# Fitting a helical minibinder to a RatA family toxin

How do you fit a helix against a surface that is mostly oily and aromatic? Nonpolar side chains can shed water there, but they have to match the shape, and any polar group that gets buried needs a partner. That is the problem posed by this site on a type II toxin-antitoxin system RatA family toxin from Parvularculaceae.

Here is the target: MRTRISRGYGPRARPHRALSEVTSRRTQTIVPYSAEEMFDLVADVEKYPEFLPHCLALRVTSERLVEGSGALEADMIVAYGAFRERFRTRVDLDRPARRIDVDYVEGPFRRLRTHWRFHELPDGSEIDFVIDFEFRSLILQAAASSVFERLFARMSDAFVKRAHAVHGGPPSR

And here is our starting binder, 65 residues long: MLKNIIIFIVQFIIMAKAYEEAEKSGSPEGFKVFERIVDILEESSDEKALEKAASLLRKELEENS

The two are predicted to dock like this:
């Protein structure tokens, strides 16, 4: 029943409202890197083609940042098989709050957003991640939700091992 | 985690394009291809699954062009 929509404010707005118009999922992951290190990794979008499979290219087209906070827009090209797809990202960065919000636009979705929060811990950080997605079709919404759940269920148990590989392994000290 | 987001975006685009082709054709065969693609992506997120799904999509686009 966590579909959203029952927020405890009464049923005045819900008698026939489609409950699956937006899917929102949250994950929390602990990593052995500081909150600032993880913020920087996610914020440095120009580096994505260097280490993210399927991210063929990314070009920042607009940038208004002061000390790592503000907004930027970038064009991203993803590749799969013989296909290439371009879409745009709008990124809001708030370094003091350790917060990043990304809006993926001009793609085949009505809404695709990610929300990143980085919380400092004594031995690393906690990454709080939310993804919201919405399609024009309920059939696509159900398929995307199912595929997303299976992707994250398979990967969650191996996440620590993978984070070490991505960040160059454990510190030498 | 960033990798998983990119993988999901790729899966997402493949499914959306297959569904769009099924709607354009209006044929049961097109929707069966879409359903097959969803099944593949639900079973695995590895590169072989992505390649297989993309291959089915390309074949469908060629047959409907």
């Amino acid at each position: 029943m966590r579909t959203r929509i029952s927020r405890g404010y009464g049923p005045r707005a819900r008698p026939h409202r489609a409950l699956s118009e937006v899917t929102s999922r949250r994950t929390q992951t602990i990593v052995p890197y500081s909150a600032e290190e993880m913020f920087d990794l996610v914020a440095d979008v120009e580096k994505y083609p260097e280490f993210l499979p399927h991210c063929l290219a990314l070009r920042v087209t607009s940038e208004r940042l002061v000390e790592g906070s503000g907004a930027l827009e970038a064009d991203m090209i993803v590749a799969y098989g013989a296909f290439r797809e371009r879409f745009r990202t709008r990124v809001d960065l708030d370094r003091p709050a350790r917060r990043i919000d990304v809006d993926y636009v001009e793609g085949p979705f009505r809404r695709l957003r990610t929300h990143w929060r980085f919380h400092e811990l004594p031995d690393g950080s906690e990454i709080d991640f939310v993804i919201d997605f919405e399609f024009r079709s309920l059939i696509l919404q159900a398929a995307a939700s199912s595929v997303f759940e299976r992707l994250f269920a398979r990967m969650s148990d191996a996440f620590v091992k993978r984070a070490h590989a991505v960040h160059g392994g454990p510190p030498s000290r | 985690m960033l990798k998983n987001i990119i993988i999901f975006i790729v899966q997402f685009i493949i499914m959306a394009k297959a569904y769009e082709e099924a709607e354009k054709s209006g044929s049961p065969e097109g929707f069966k291809v879409f359903e097959r693609i969803v099944d593949i992506l639900e079973e695995s997120s590895d590169e072989k699954a992505l390649e297989k799904a993309a291959s089915l999509l390309r074949k469908e686009l060629e047959e409907n062009s």

The binder's first helix runs along the target's strands, flanked by helices and loops, while its second and third helices meet the edges of the site. Every complex here is a computer model, and every binding outcome is a prediction drawn from those models. Edits always refer to the binder, and each candidate is built on, and compared with, the best design so far.

## 1. I6->M

Binding-wise, the I6->M variant is predicted to be about unchanged. In the first helix, isoleucine touches the target's L52; methionine keeps that contact and reaches H54, C55, M76 and V78. Touching more brings no clear gain, and we keep isoleucine.

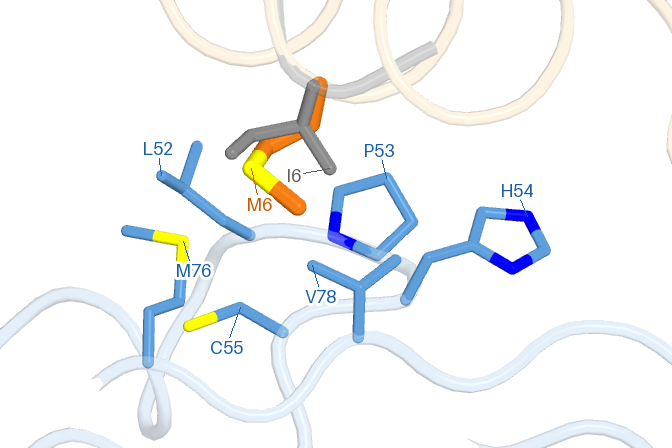
I6->M with target L52, H54, C55, M76 and V78 in blue, the old side chain in gray and the new one in orange. In every panel, a dashed line is a polar contact in that particular model; the text follows the consensus of the predictions, so the two can differ.

## 2. S44->A/L50->Y

It seems from the model that S44->A/L50->Y is unfavorable to binding. The binder's loop serine only grazes target R154, and alanine has no lasting contact. In the third helix, tyrosine trades leucine's contact with target H54 for P53. The pose shifts, pulling binder L2 off the target's Y48 and F51. Perhaps the ring is too bulky, though the edits are not separated. We keep neither.

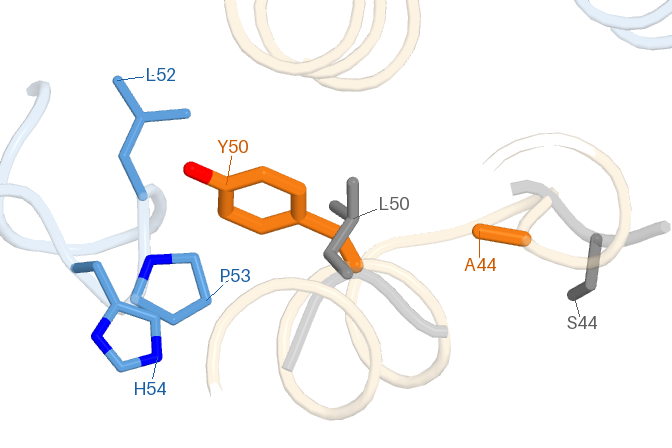
S44->A/L50->Y near target L52, P53 and H54, with the old binder overlaid on the new pose.

## 3. I5->L/F8->L

The I5->L/F8->L variant is expected to bind more tightly. Position 5 moves from the target's W116 and F129 to T114. Position 8 gives up target I131 and F133, keeps F148 and adds L151, while binder F12 moves onto F133. The leucines may let the first helix settle more comfortably, but neither can take the credit alone. Both go forward.

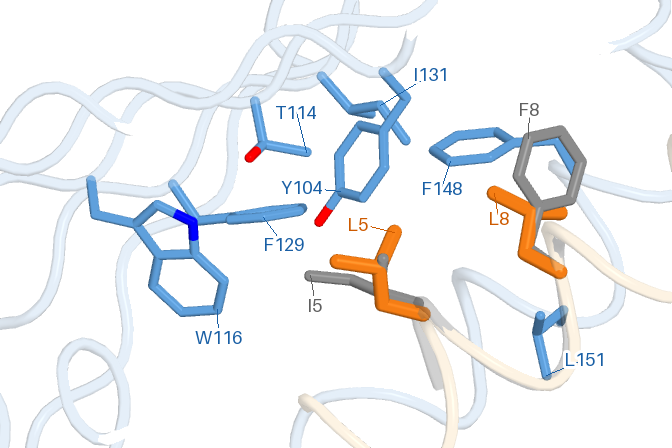
I5->L/F8->L among target T114, W116, F129, I131, F148 and L151.

## 4. I9->V

For binding, I9->V is predicted to change little. Isoleucine lies against the target's F87, Y104 and L112, whereas the shorter valine holds only F87. The lost packing apparently matters little, and isoleucine stays.

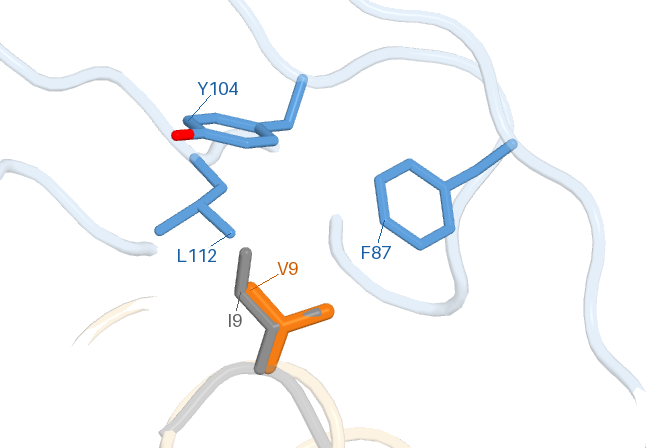
I9->V beside target F87, Y104 and L112.

## 5. L5->T

L5->T appears to harm binding in the model. Leucine rests on target T114; threonine merely brushes it and the nearby Y104, W116 and F129. A short side chain with a hydroxyl probably fills this aromatic neighborhood poorly, so leucine stays.

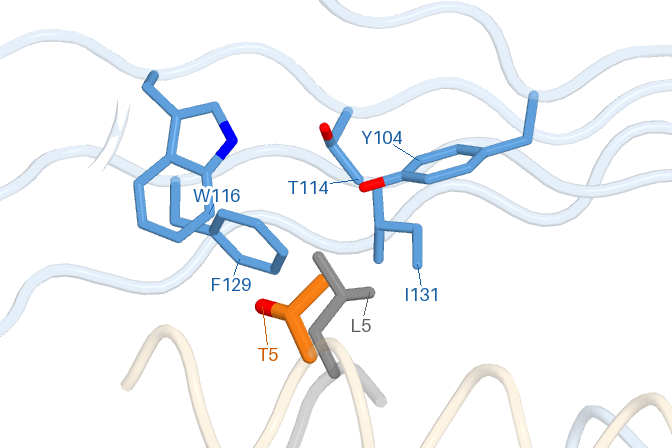
L5->T near target Y104, T114, W116 and F129.

## 6. F12->V/K17->N

The F12->V/K17->N variant is expected to bind far less tightly. Phenylalanine nestles among the target's L112, F133, F135 and A144, while valine reaches just F109 and F135. Farther along the helix, asparagine loses lysine's salt bridge to target E85. Either loss could be costly, and we discard the pair.

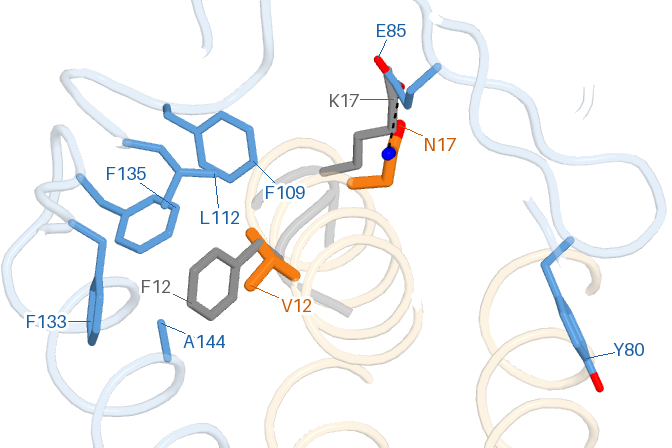
F12->V/K17->N with target E85, F109, L112, F133, F135 and A144.

## 7. I13->L

Binding-wise, I13->L is computed to be roughly neutral. Both isomers touch the target's Y80, E85 and P108, with leucine swapping F87 for V78. This looks like an even exchange of nonpolar packing, and we keep isoleucine.

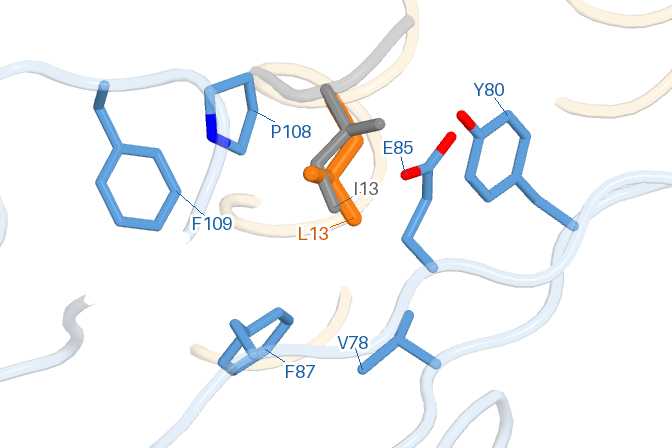
I13->L among target V78, Y80, E85, F87 and P108.

## 8. E42->V

It seems that E42->V is inconsequential for predicted binding. In the second helix, glutamate hydrogen-bonds to target S146 and touches V147. Valine still rests on S146 and gains a backbone hydrogen bond with R150. Glutamate's bond looks dispensable, perhaps because water competes for it, but we leave the residue in place.

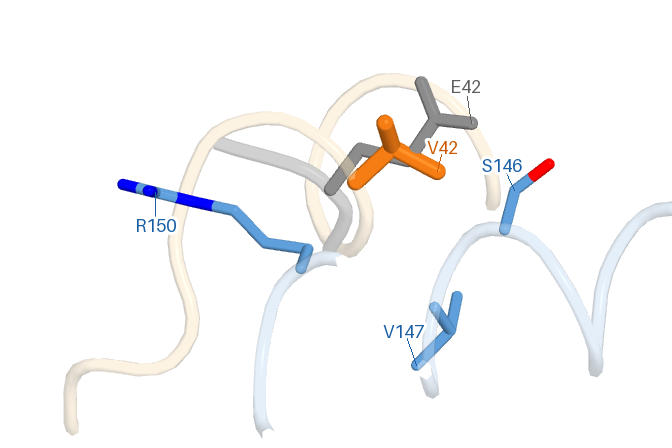
E42->V beside target S146, V147 and R150.

## 9. N4->M

The N4->M variant is expected to bind more tightly. Both residues lie against the target's L151 and M155, so the partners alone don't explain the gain. The likely difference is chemical: a flexible, nonpolar side chain suits those neighbors better than an amide that must give up water. Methionine goes forward.

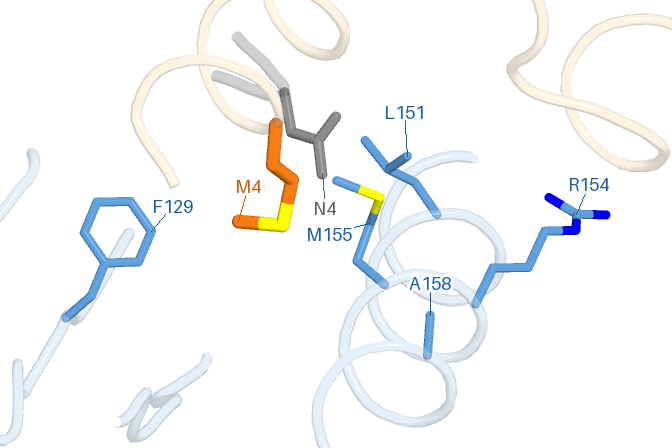
N4->M against target L151 and M155.

## 10. K17->R

Predicted binding improves with K17->R. Arginine preserves lysine's salt bridge to target E85 and also leans on P108. Its broad, flat guanidinium group may pair with the carboxylate more comfortably. We carry arginine forward.

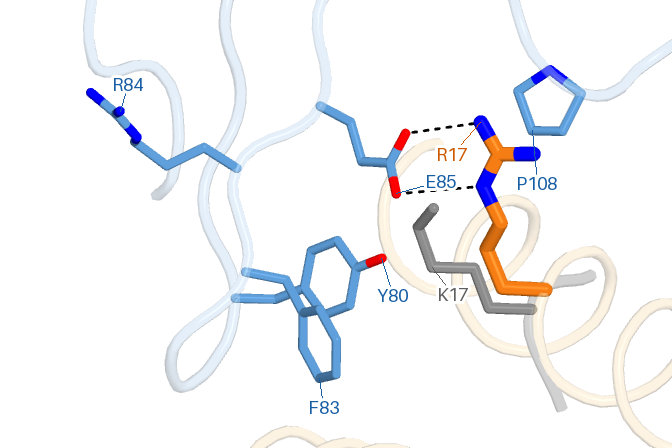
K17->R with target E85 and P108.

## 11. I6->M

In this updated background, I6->M seems to make little difference to modeled binding. Isoleucine now touches target P53, and methionine again extends to L52, H54, C55, M76 and V78. The cost of ordering a flexible chain may offset the extra packing. Isoleucine stays.

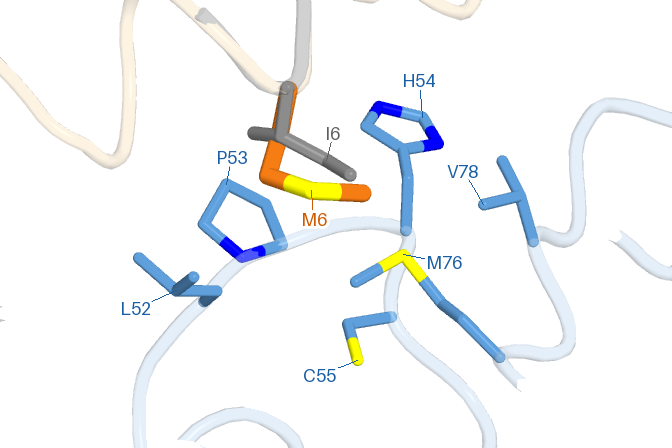
I6->M beside target L52, P53, H54, C55, M76 and V78.

## 12. R17->Q/L57->I

The R17->Q/L57->I variant is expected to bind less tightly. Neutral glutamine loses both the salt bridge to target E85 and the contact with P108. In the third helix, isoleucine lets go of target F83, which leucine touches. We cannot divide the blame, and neither edit is kept.

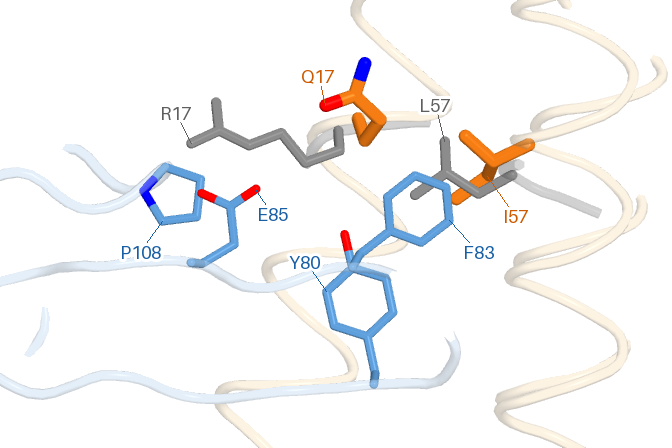
R17->Q/L57->I near target F83, E85 and P108.

## 13. F12->M

Binding-wise, the F12->M variant is predicted to be impaired. Methionine retains the target's F133 and F135 but loses L112 and A144. Since this edit comes alone, it suggests that being nonpolar is not enough here: the pocket seems to prefer a broad ring. Phenylalanine stays.

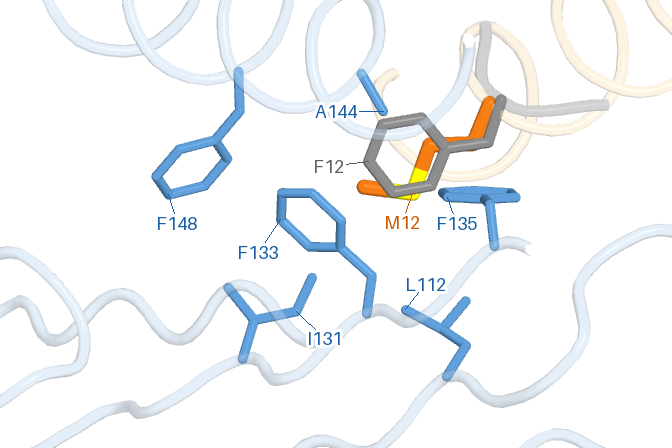
F12->M among target L112, F133, F135 and A144.

## 14. F34->I/L61->D

In the model, F34->I/L61->D is strongly unfavorable to binding. The second helix loses its hold on target I139 and L140, and the third loses leucine's contact with F83, putting a charge in its place. Binder M4, I9 and Q11 also lose contacts. Loosening both flanks may unsettle the central helix, and we drop the pair.

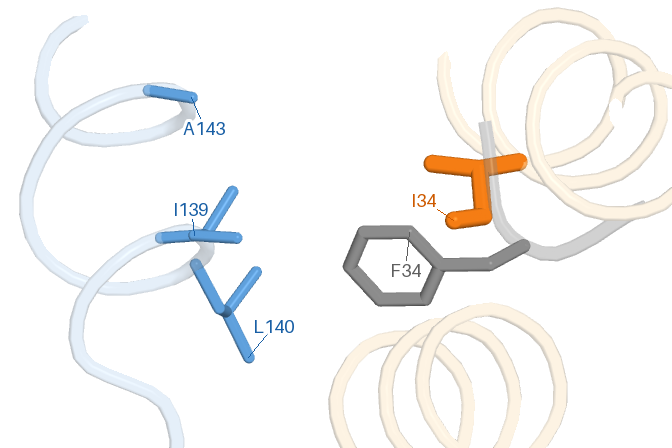
F34->I near target I139, L140 and A143.

## 15. K3->H

The K3->H variant is expected to bind about as tightly as the best design so far. Histidine keeps lysine's contact with target P53, adds L52 and hydrogen-bonds to the backbone of F51. That bond may only replace one with water, and lysine stays.

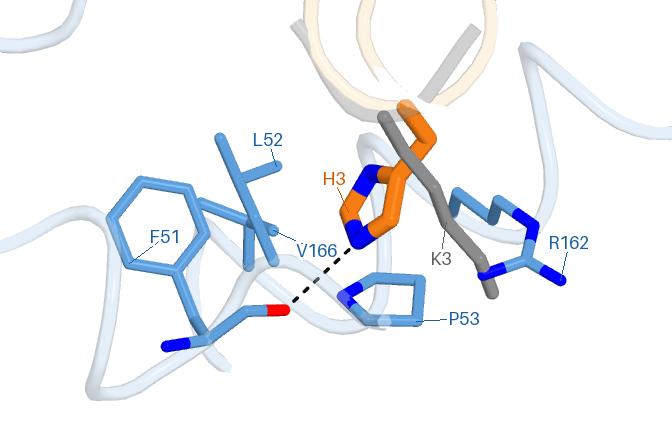
K3->H beside target F51, L52 and P53.

## 16. L8->A/L61->I

Predicted binding is improved with L8->A/L61->I. Alanine keeps target F148 but releases L151; binder I7 now reaches L151, and binder F12 gains F148. At position 61, isoleucine touches target F83 just as leucine does. A small residue at position 8 may leave its neighbors room to pack, although this pairing cannot establish that. Both edits go forward.

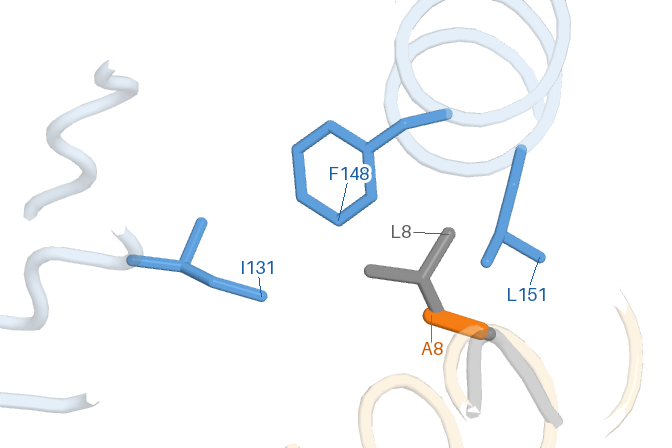
L8->A near target I131, F148 and L151.

## 17. L5->I/A54->Y

It seems that L5->I/A54->Y works against predicted binding. Isoleucine returns from target T114 to W116 and F129. In the third helix, tyrosine keeps alanine's contacts with target Y80 and F83, adds G81 and hydrogen-bonds to the backbone of A82. Meanwhile binder F12 loses target L112, and binder I13 loses Y80. Either edit might disturb the first helix's fit, and we keep neither.

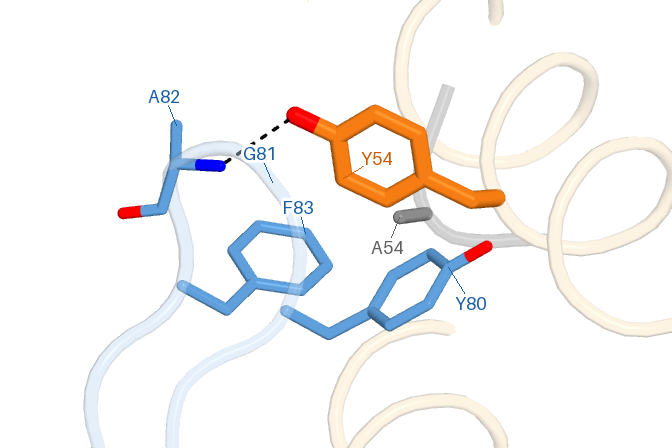
A54->Y beside target Y80, G81, A82 and F83.

## 18. S44->N

The S44->N variant is expected to bind about as tightly as the best design so far. Serine and asparagine both just skim target R154, so this binder loop position probably contributes little. Serine stays.

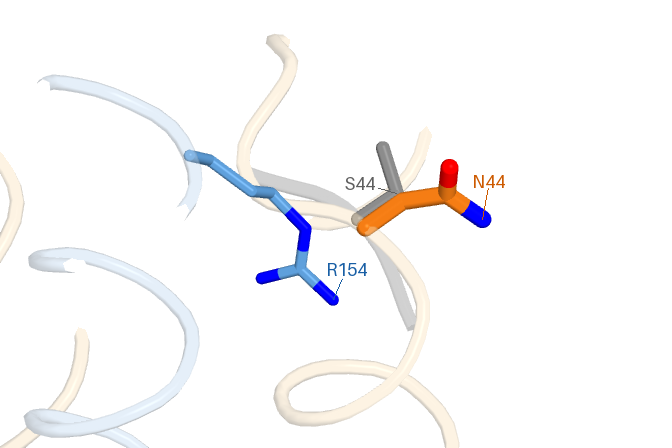
S44->N near target R154.

## What this target wants

The best design overall is candidate 16, carrying N4->M/I5->L/F8->A/K17->R/L61->I. It is predicted to bind far better than the starting design, with a confidently modeled interface.

Its sequence is: MLKMLIIAIVQFIIMARAYEEAEKSGSPEGFKVFERIVDILEESSDEKALEKAASLLRKEIEENS

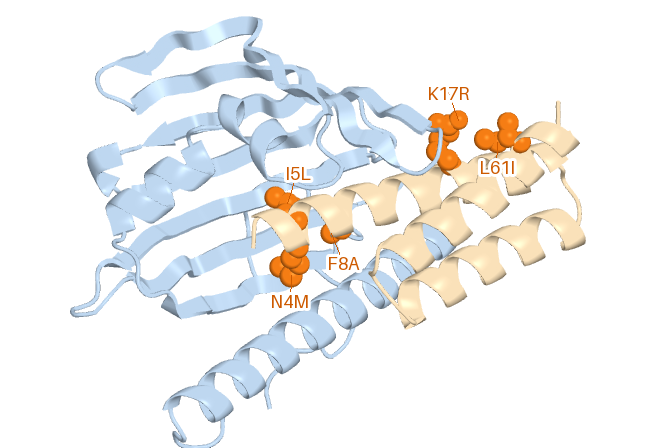
The whole final complex, with the target in pale blue, the binder in pale orange and side chains changed from the start as orange spheres.

The predictions favor a closely fitted, nonpolar face on the binder's first helix. Single edits support methionine at position 4 against target L151 and M155, leucine over threonine at 5 by target T114, and phenylalanine at 12 among target L112, F133 and F135. They also favor a positive charge at 17, arginine over lysine, facing target E85.

Evidence from paired edits is less certain, but it points to a small residue at binder position 8 and to preserving nonpolar contacts on the flanks: F34 against target L140, and L57 and I61 against target F83. Binder positions 3, 6, 9, 13, 42 and 44 tolerate the single edits tried.

The models argue against a short polar residue at binder position 5 and against losing the ring at 12. More tentatively, they disfavor removing the charge at 17, adding one at 61, or placing tyrosine at 50 or 54. Throughout, predicted binding seems to depend more on how well a side chain suits its neighbors than on how many it touches.